# Reviewing a minibinder against a thermonuclease family protein

A tryptophan on a loop just past the end of a helix distinguished this site on the target, a thermonuclease family protein from Pseudomonadota. The structures and outcomes described here were all predicted by computer, and binding was never measured.

Target sequence: MQVRIAAIDAPERRQRFGPEARSRLTLLCWQQRAHITPLEKDKYGRTVAQVSCQGQDVASTQLRAGLAWVYTPYAHGFEYLQPLQAQARMEHRGLWVQTRPQPPWSYRQRYGRGH

Starting 72-residue binder: QVVILFNDDEDEFLDSVETLKRVFLRPLKKAVTSEEGRRMIEELVRAETAEEFVRLARELIRRQGIDLFEEQ

The predicted pose of the binder on its target:
Amino acid sequence: MQVRIAAIDAPERRQRFGPEARSRLTLLCWQQRAHITPLEKDKYGRTVAQVSCQGQDVASTQLRAGLAWVYTPYAHGFEYLQPLQAQARMEHRGLWVQTRPQPPWSYRQRYGRGH
Amino acid sequence: QVVILFNDDEDEFLDSVETLKRVFLRPLKKAVTSEEGRRMIEELVRAETAEEFVRLARELIRRQGIDLFEEQ
């Protein structure tokens, strides 16, 4: 089963902070039992879900580290995530060390996906 | 096992041990305060595979009560 984490968008693999986002998710979730709360299917047939690993909400911990963006079209019911992103930005965590960080959706539009 | 995708990224594979070290060694070193923790850091430095690094890092985090992921 393929699962897309609800409410967030992460830097692409070749985008700045992409490897950091992936490495953090690996440390948290790889070969760990995940608790998955399915919400809907996306246009590609993937399950959009809230995911927890090691007792940690994945969306929340990635936002706190500055390794993801709240993605508003998929963030209905996840308003509690906005303060986590704001705190990471205020503290210059992760991608927020950049003066004008590029969102992943903008990166994909400019450079294409699959990098 | 469940495949977790990073949004539209369709590749699910383990990062290299070099990437894991670059991302995690400094924060873990900063968080460690005990002699046992410092010895475990040395094991992380010497890790040769991503799987070995991940297992050692998780053990260090759990044994030392390091808060990399938990919300206060």

That tryptophan, target W30, lay against binder L14, E51 and V54. The binder's first helix rested on the target helix around S23, its N-terminal strand paired with target M1 and V3, and its tail reached target Q56 and R64. Each step was made from, and compared with, the best design so far: the incumbent.

## F69Y

F69Y, in the binder's tail, reduced predicted binding. Phenylalanine had nestled against target R24, L27, L28 and Q56, with backbone hydrogen bonds to T61 and R64. Tyrosine touched only T61, suggesting that this partly hydrophobic patch accommodated the added hydroxyl poorly.

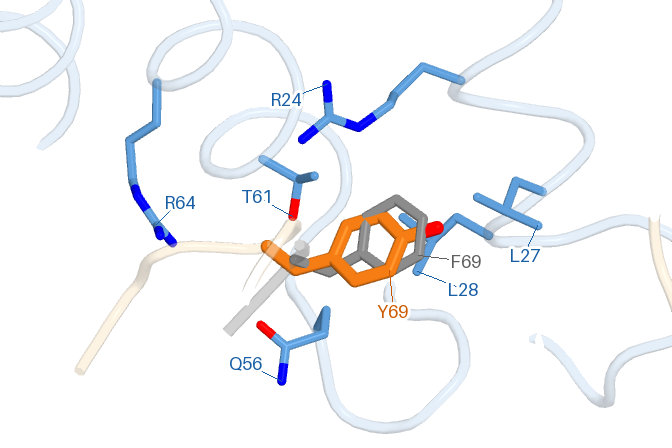
F69Y, with the old side chain gray, the new one orange, and target R24, L27, L28 and T61 among the blue residues. Each close-up shows one of several predicted models, with close polar atoms joined by dashes; some don't hold up in repeat predictions, and the text doesn't count them.

## D9Y+F24W

Predicted binding was essentially unchanged by D9Y+F24W. Loop residue D9 had only grazed target R13, whereas tyrosine bonded to its backbone and contacted target E12, R113 and G114. In the first helix, tryptophan preserved F24's packing and added a hydrogen bond to target S23. Binder D15 lost its bonds to that serine, possibly offsetting the additions.

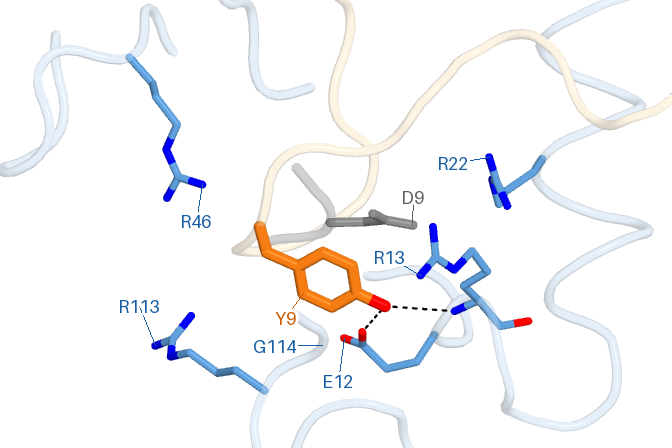
D9Y with target E12, R13, R113 and G114.

## F6L

The loop substitution F6L had a neutral predicted effect. Leucine retained phenylalanine's contacts with target R22 and L25, reached A21 and formed a backbone hydrogen bond with A10. Other contacts came and went, and the aromatic ring appeared dispensable.

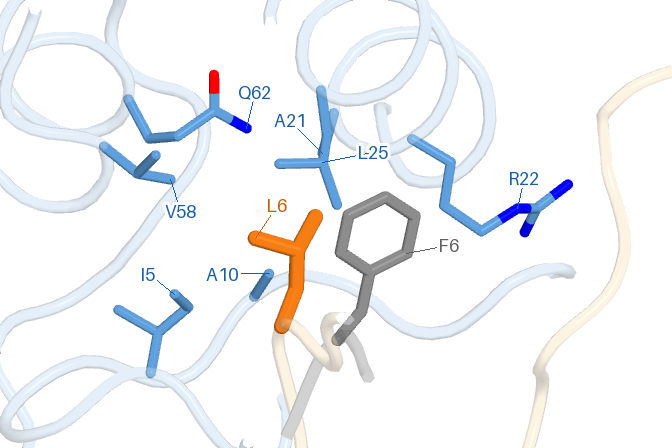
F6L with target A10, A21, R22 and L25.

## R22N+E70V

R22N+E70V produced a predicted loss. The first helix gave up its salt bridge to target E20, which neutral asparagine cannot form, and tail position 70 let go of target Q56. Neighboring binder F69 also lost contacts. Either substitution could have been responsible.

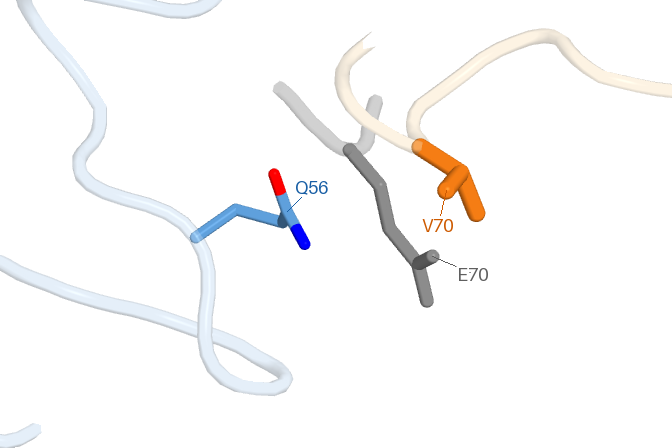
E70V beside target Q56.

## D8N+L20D

For D8N+L20D, the predicted effect was negative. Neutralizing loop residue D8 removed salt bridges to target R4, R46 and R113, while helix position 20 traded packing against target S23 for a hydrogen bond. The binder shifted and its V3 lost its backbone pairing, but the two substitutions' effects could not be separated.

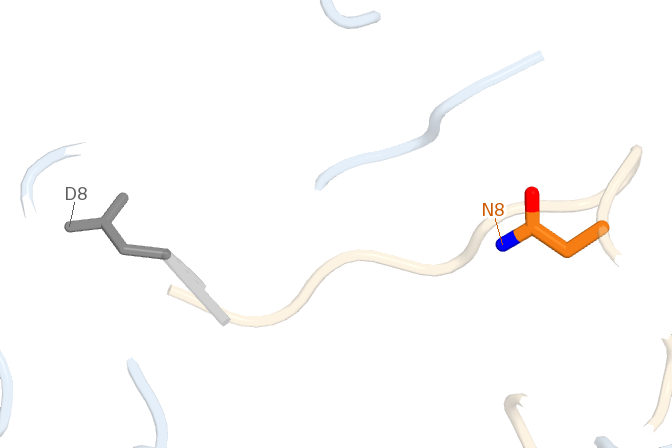
D8N, with the old binder superimposed on the new pose.

## N7R+D15A

N7R+D15A, both in the loop before the first helix, brought a predicted gain and became the incumbent. Position 7 lost a backbone hydrogen bond to target R46 and merely brushed M1. Alanine gave up aspartate's hydrogen bonds to target S23 but stayed against it, and its backbone bonded to target T26. A small side chain may have let the loop settle better, although this step alone could not assign credit.

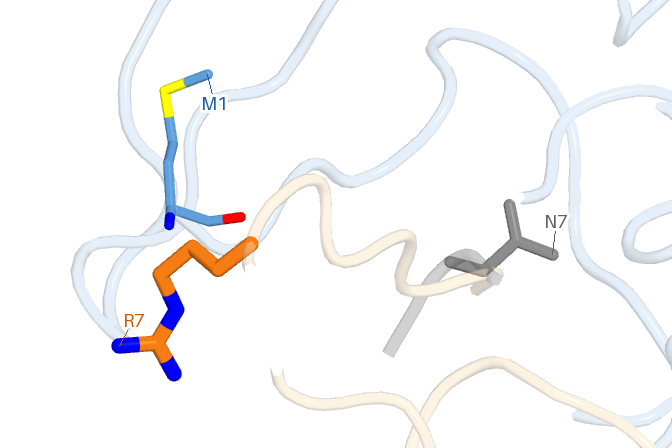
N7R near target M1, with the old binder superimposed on the new pose.

## E10I+F69T

Predicted binding fell with E10I+F69T. Loop position 10 left target W30, and threonine at 69 retained contact only with target R64. Threonine was probably too small to cover the target's L27 and L28, though E10I may have contributed.

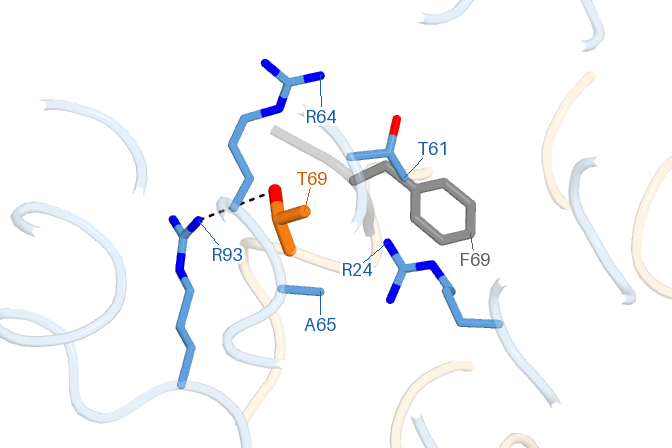
F69T near target R24, T61 and R64, with the old binder overlaid on the new pose.

## F69L

F69L led to a predicted loss. Leucine only skimmed target R24, Q56 and T61, no longer reaching L27 or L28, and the binder moved. Together with the tyrosine result, this implied that phenylalanine's shape and nonpolar character both mattered.

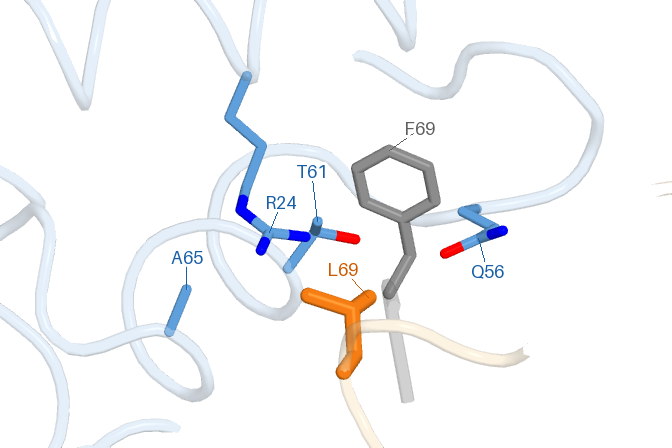
F69L near target R24, Q56 and T61, with the old binder overlaid on the new pose.

## E12D+V54Y

The predicted effect of E12D+V54Y was strongly negative. Loop residue E12 had scarcely met target R22, while V54, in the third helix, had rested against target W30. The variant could not be placed reliably, so crowding by the larger tyrosine was only a plausible explanation.

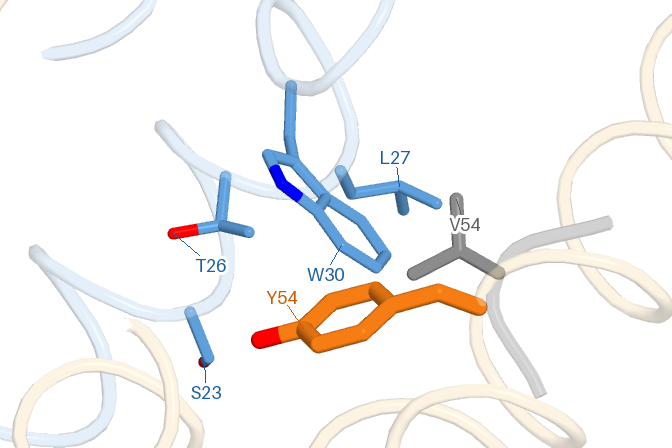
V54Y with target S23, T26, L27 and W30.

## R58K

R58K, in the third helix, sharply reduced predicted binding. Arginine had hydrogen-bonded to the backbone of target T26, L27 and W30, where the target helix ends, and leaned on L27 and Q32. Lysine keeps the charge but lacks the branched head that can bridge several carbonyls. That may have mattered, but no dependable model of the complex emerged.

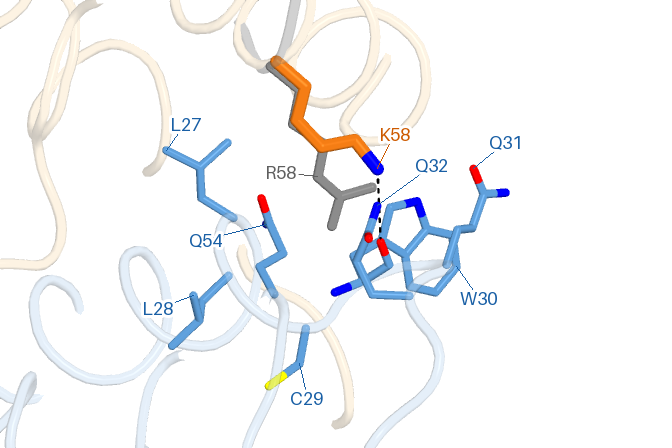
R58K with target L27, W30 and Q32.

## E12D

On its own, E12D left predicted binding about the same. A glancing contact with target R22 became a backbone hydrogen bond, without evident benefit. This pointed to V54Y as the source of the large loss when the two were combined.

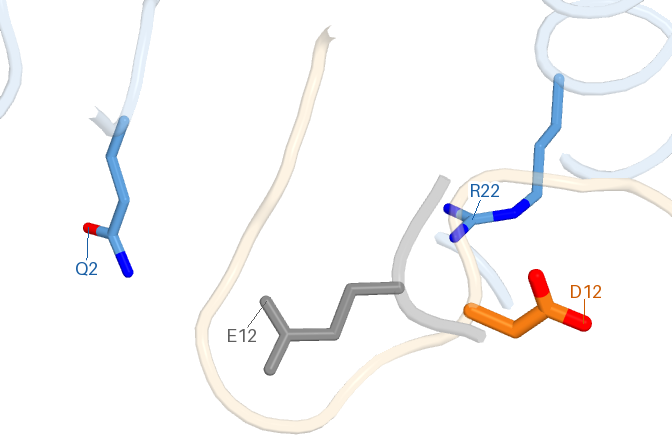
E12D with target Q2 and R22.

## L20N+F24L

L20N+F24L caused a large predicted loss. Both original residues had pressed the first helix against target S23, with F24 also covering target R24 and L27. The variant's position was uncertain. Less hydrophobic surface on this face was a likely cause, but neither substitution was tested alone.

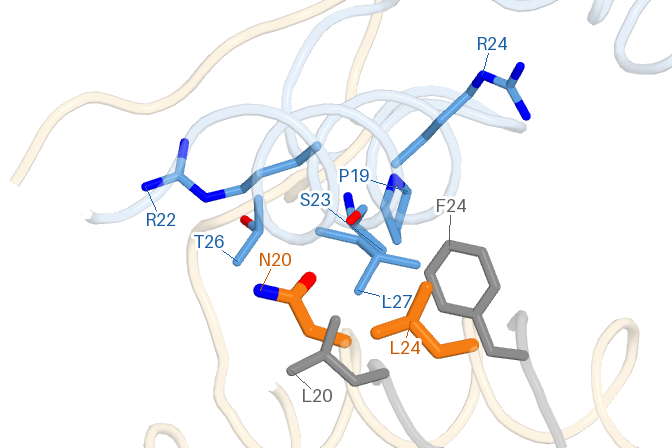
L20N+F24L near target S23, R24 and L27, with the variant overlaid on the earlier pose.

## A15R

With A15R, predicted binding was reduced. Alanine had sat against target S23, whereas arginine lay on target T26 and W30 and lost the backbone bond to T26. The binder shifted and its N-terminal contacts rearranged, consistent with limited room at this loop position.

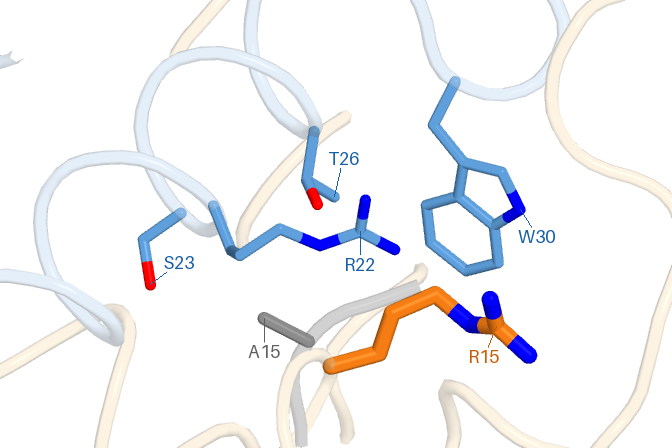
A15R with target R22, S23, T26 and W30.

## F13S

F13S made little predicted difference. This loop phenylalanine had contacted target L25, C29 and W30 and bonded through its backbone to T26, while serine made no lasting contact. The contacts did not explain why so much could be given up.

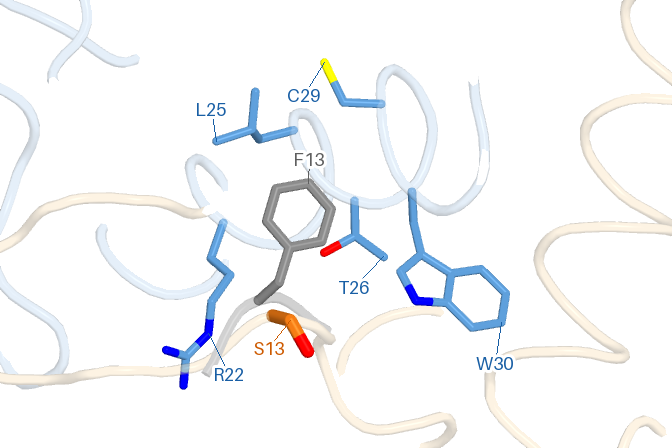
F13S with target L25, T26, C29 and W30.

## T19D

T19D, in the first helix, improved predicted binding and was carried forward in the incumbent. Threonine had rested on target P19, but aspartate only brushed P19 and S23, and binder A15 gained contact with target R22. A negative charge might suit the nearby target arginines or stabilize the start of the binder helix, though the direct contacts offered no clear reason.

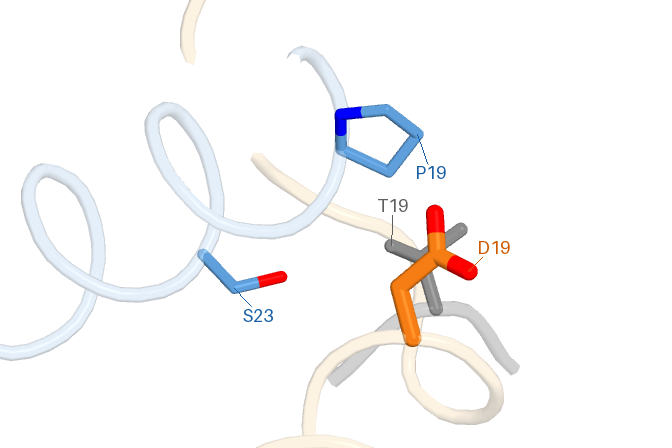
T19D with target P19 and S23.

## R7N

The reversion R7N was neutral for predicted binding. Arginine had held no stable contact, and asparagine's new hydrogen bonds to the backbone of target A10 and P11 brought no advantage. R7 stayed, but the result suggested that D15A had supplied the gain in their shared step.

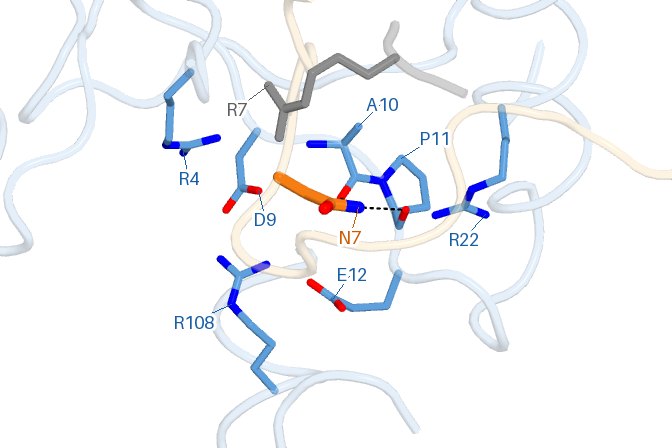
R7N near target A10 and P11, with the old binder superimposed on the new pose.

## L14I+R58E

Predicted binding dropped steeply with L14I+R58E. In the loop, isoleucine kept leucine's contact with target W30 and added T26. Glutamate replaced arginine's backbone bonds with a hydrogen bond to target Q32, and the binder moved. A carboxylate cannot donate hydrogen bonds to carbonyls, making R58E the likelier cause, although it was not isolated.

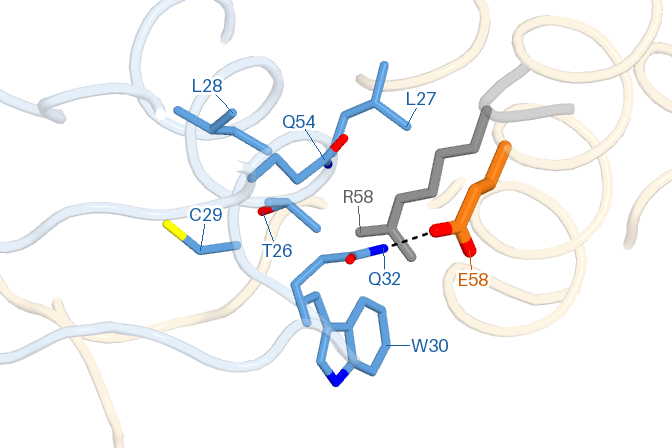
R58E with target T26, L27, W30 and Q32.

## E70Q

E70Q yielded no appreciable predicted change. This tail position exchanged a backbone hydrogen bond to target R64 for packing against Q56, and the pose shifted. Its negative charge seemed unnecessary.

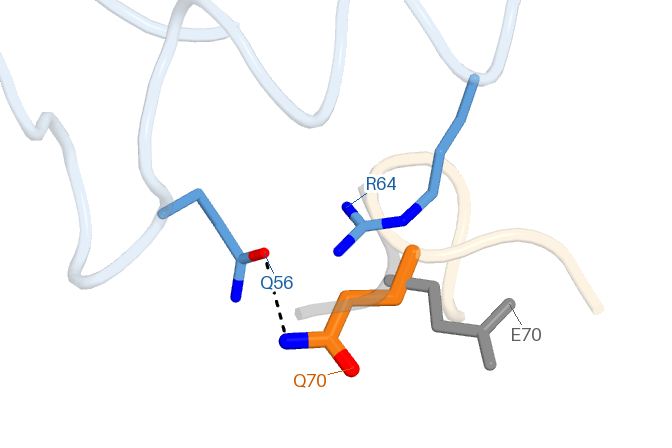
E70Q with target Q56 and R64.

## R7N+R58N

After R7N+R58N, predicted binding was roughly unchanged. Previously unengaged, binder position 7 bonded to target E12. N58 kept one of arginine's backbone partners, target L27, and added a hydrogen bond to target Q54. Since R7N alone had been neutral, an amide apparently could stand in for arginine, suggesting that hydrogen-bond geometry counted for more than positive charge.

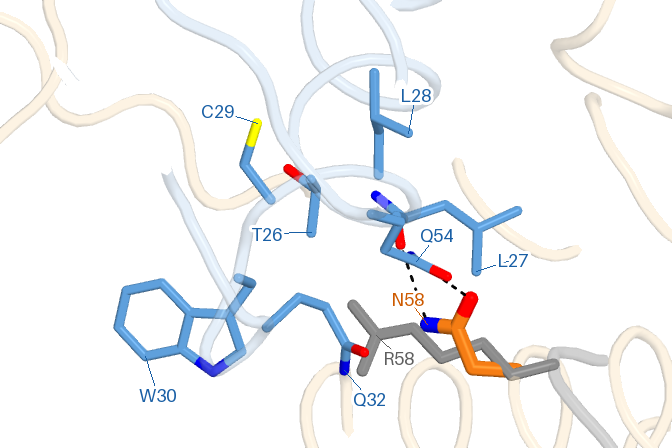
R58N with target L27, W30, Q32 and Q54.

## N7R+D15A+T19D

The best design overall: QVVILFRDDEDEFLASVEDLKRVFLRPLKKAVTSEEGRRMIEELVRAETAEEFVRLARELIRRQGIDLFEEQ

Its three substitutions gave a large predicted gain over the start. In its confidently modelled complex, the N-terminal strand paired with target A34 and I36 rather than M1 and V3, so that strand's placement deserved caution.

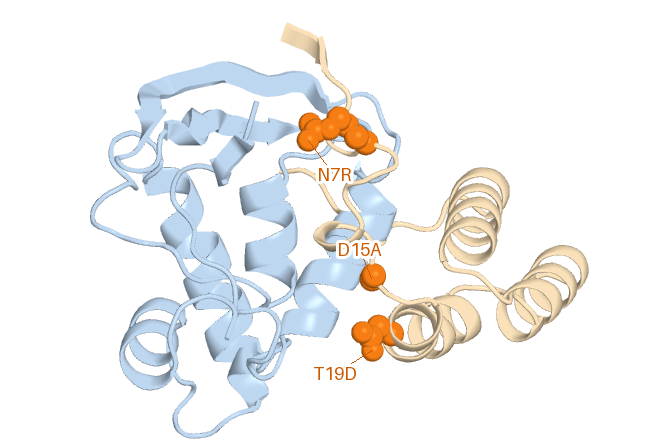
The final complex, with the target pale blue, the binder pale orange and the side chains of N7R, D15A and T19D as orange spheres.

The predictions favored a binder that covered the target helix from E20 to L28, along with W30 beyond it. Binder position 69 did best with phenylalanine against target R24, L27 and L28. Position 58 called for a suitably shaped hydrogen-bond donor to the target backbone, either arginine or asparagine. Alanine was preferred at 15 and aspartate at 19. Less direct evidence, from paired substitutions, supported leucine at 20, an aromatic ring at 24, compact valine at 54, and arginine at 22 opposite target E20.

Binder positions 6, 7, 12, 13 and 70 each tolerated a single substitution, and extra contacts did not reliably bring predicted gains. The predictions argued against tyrosine or smaller residues at 69, lysine and probably glutamate at 58, bulky side chains at 15 or 54, and thinning the hydrophobic face of the first helix.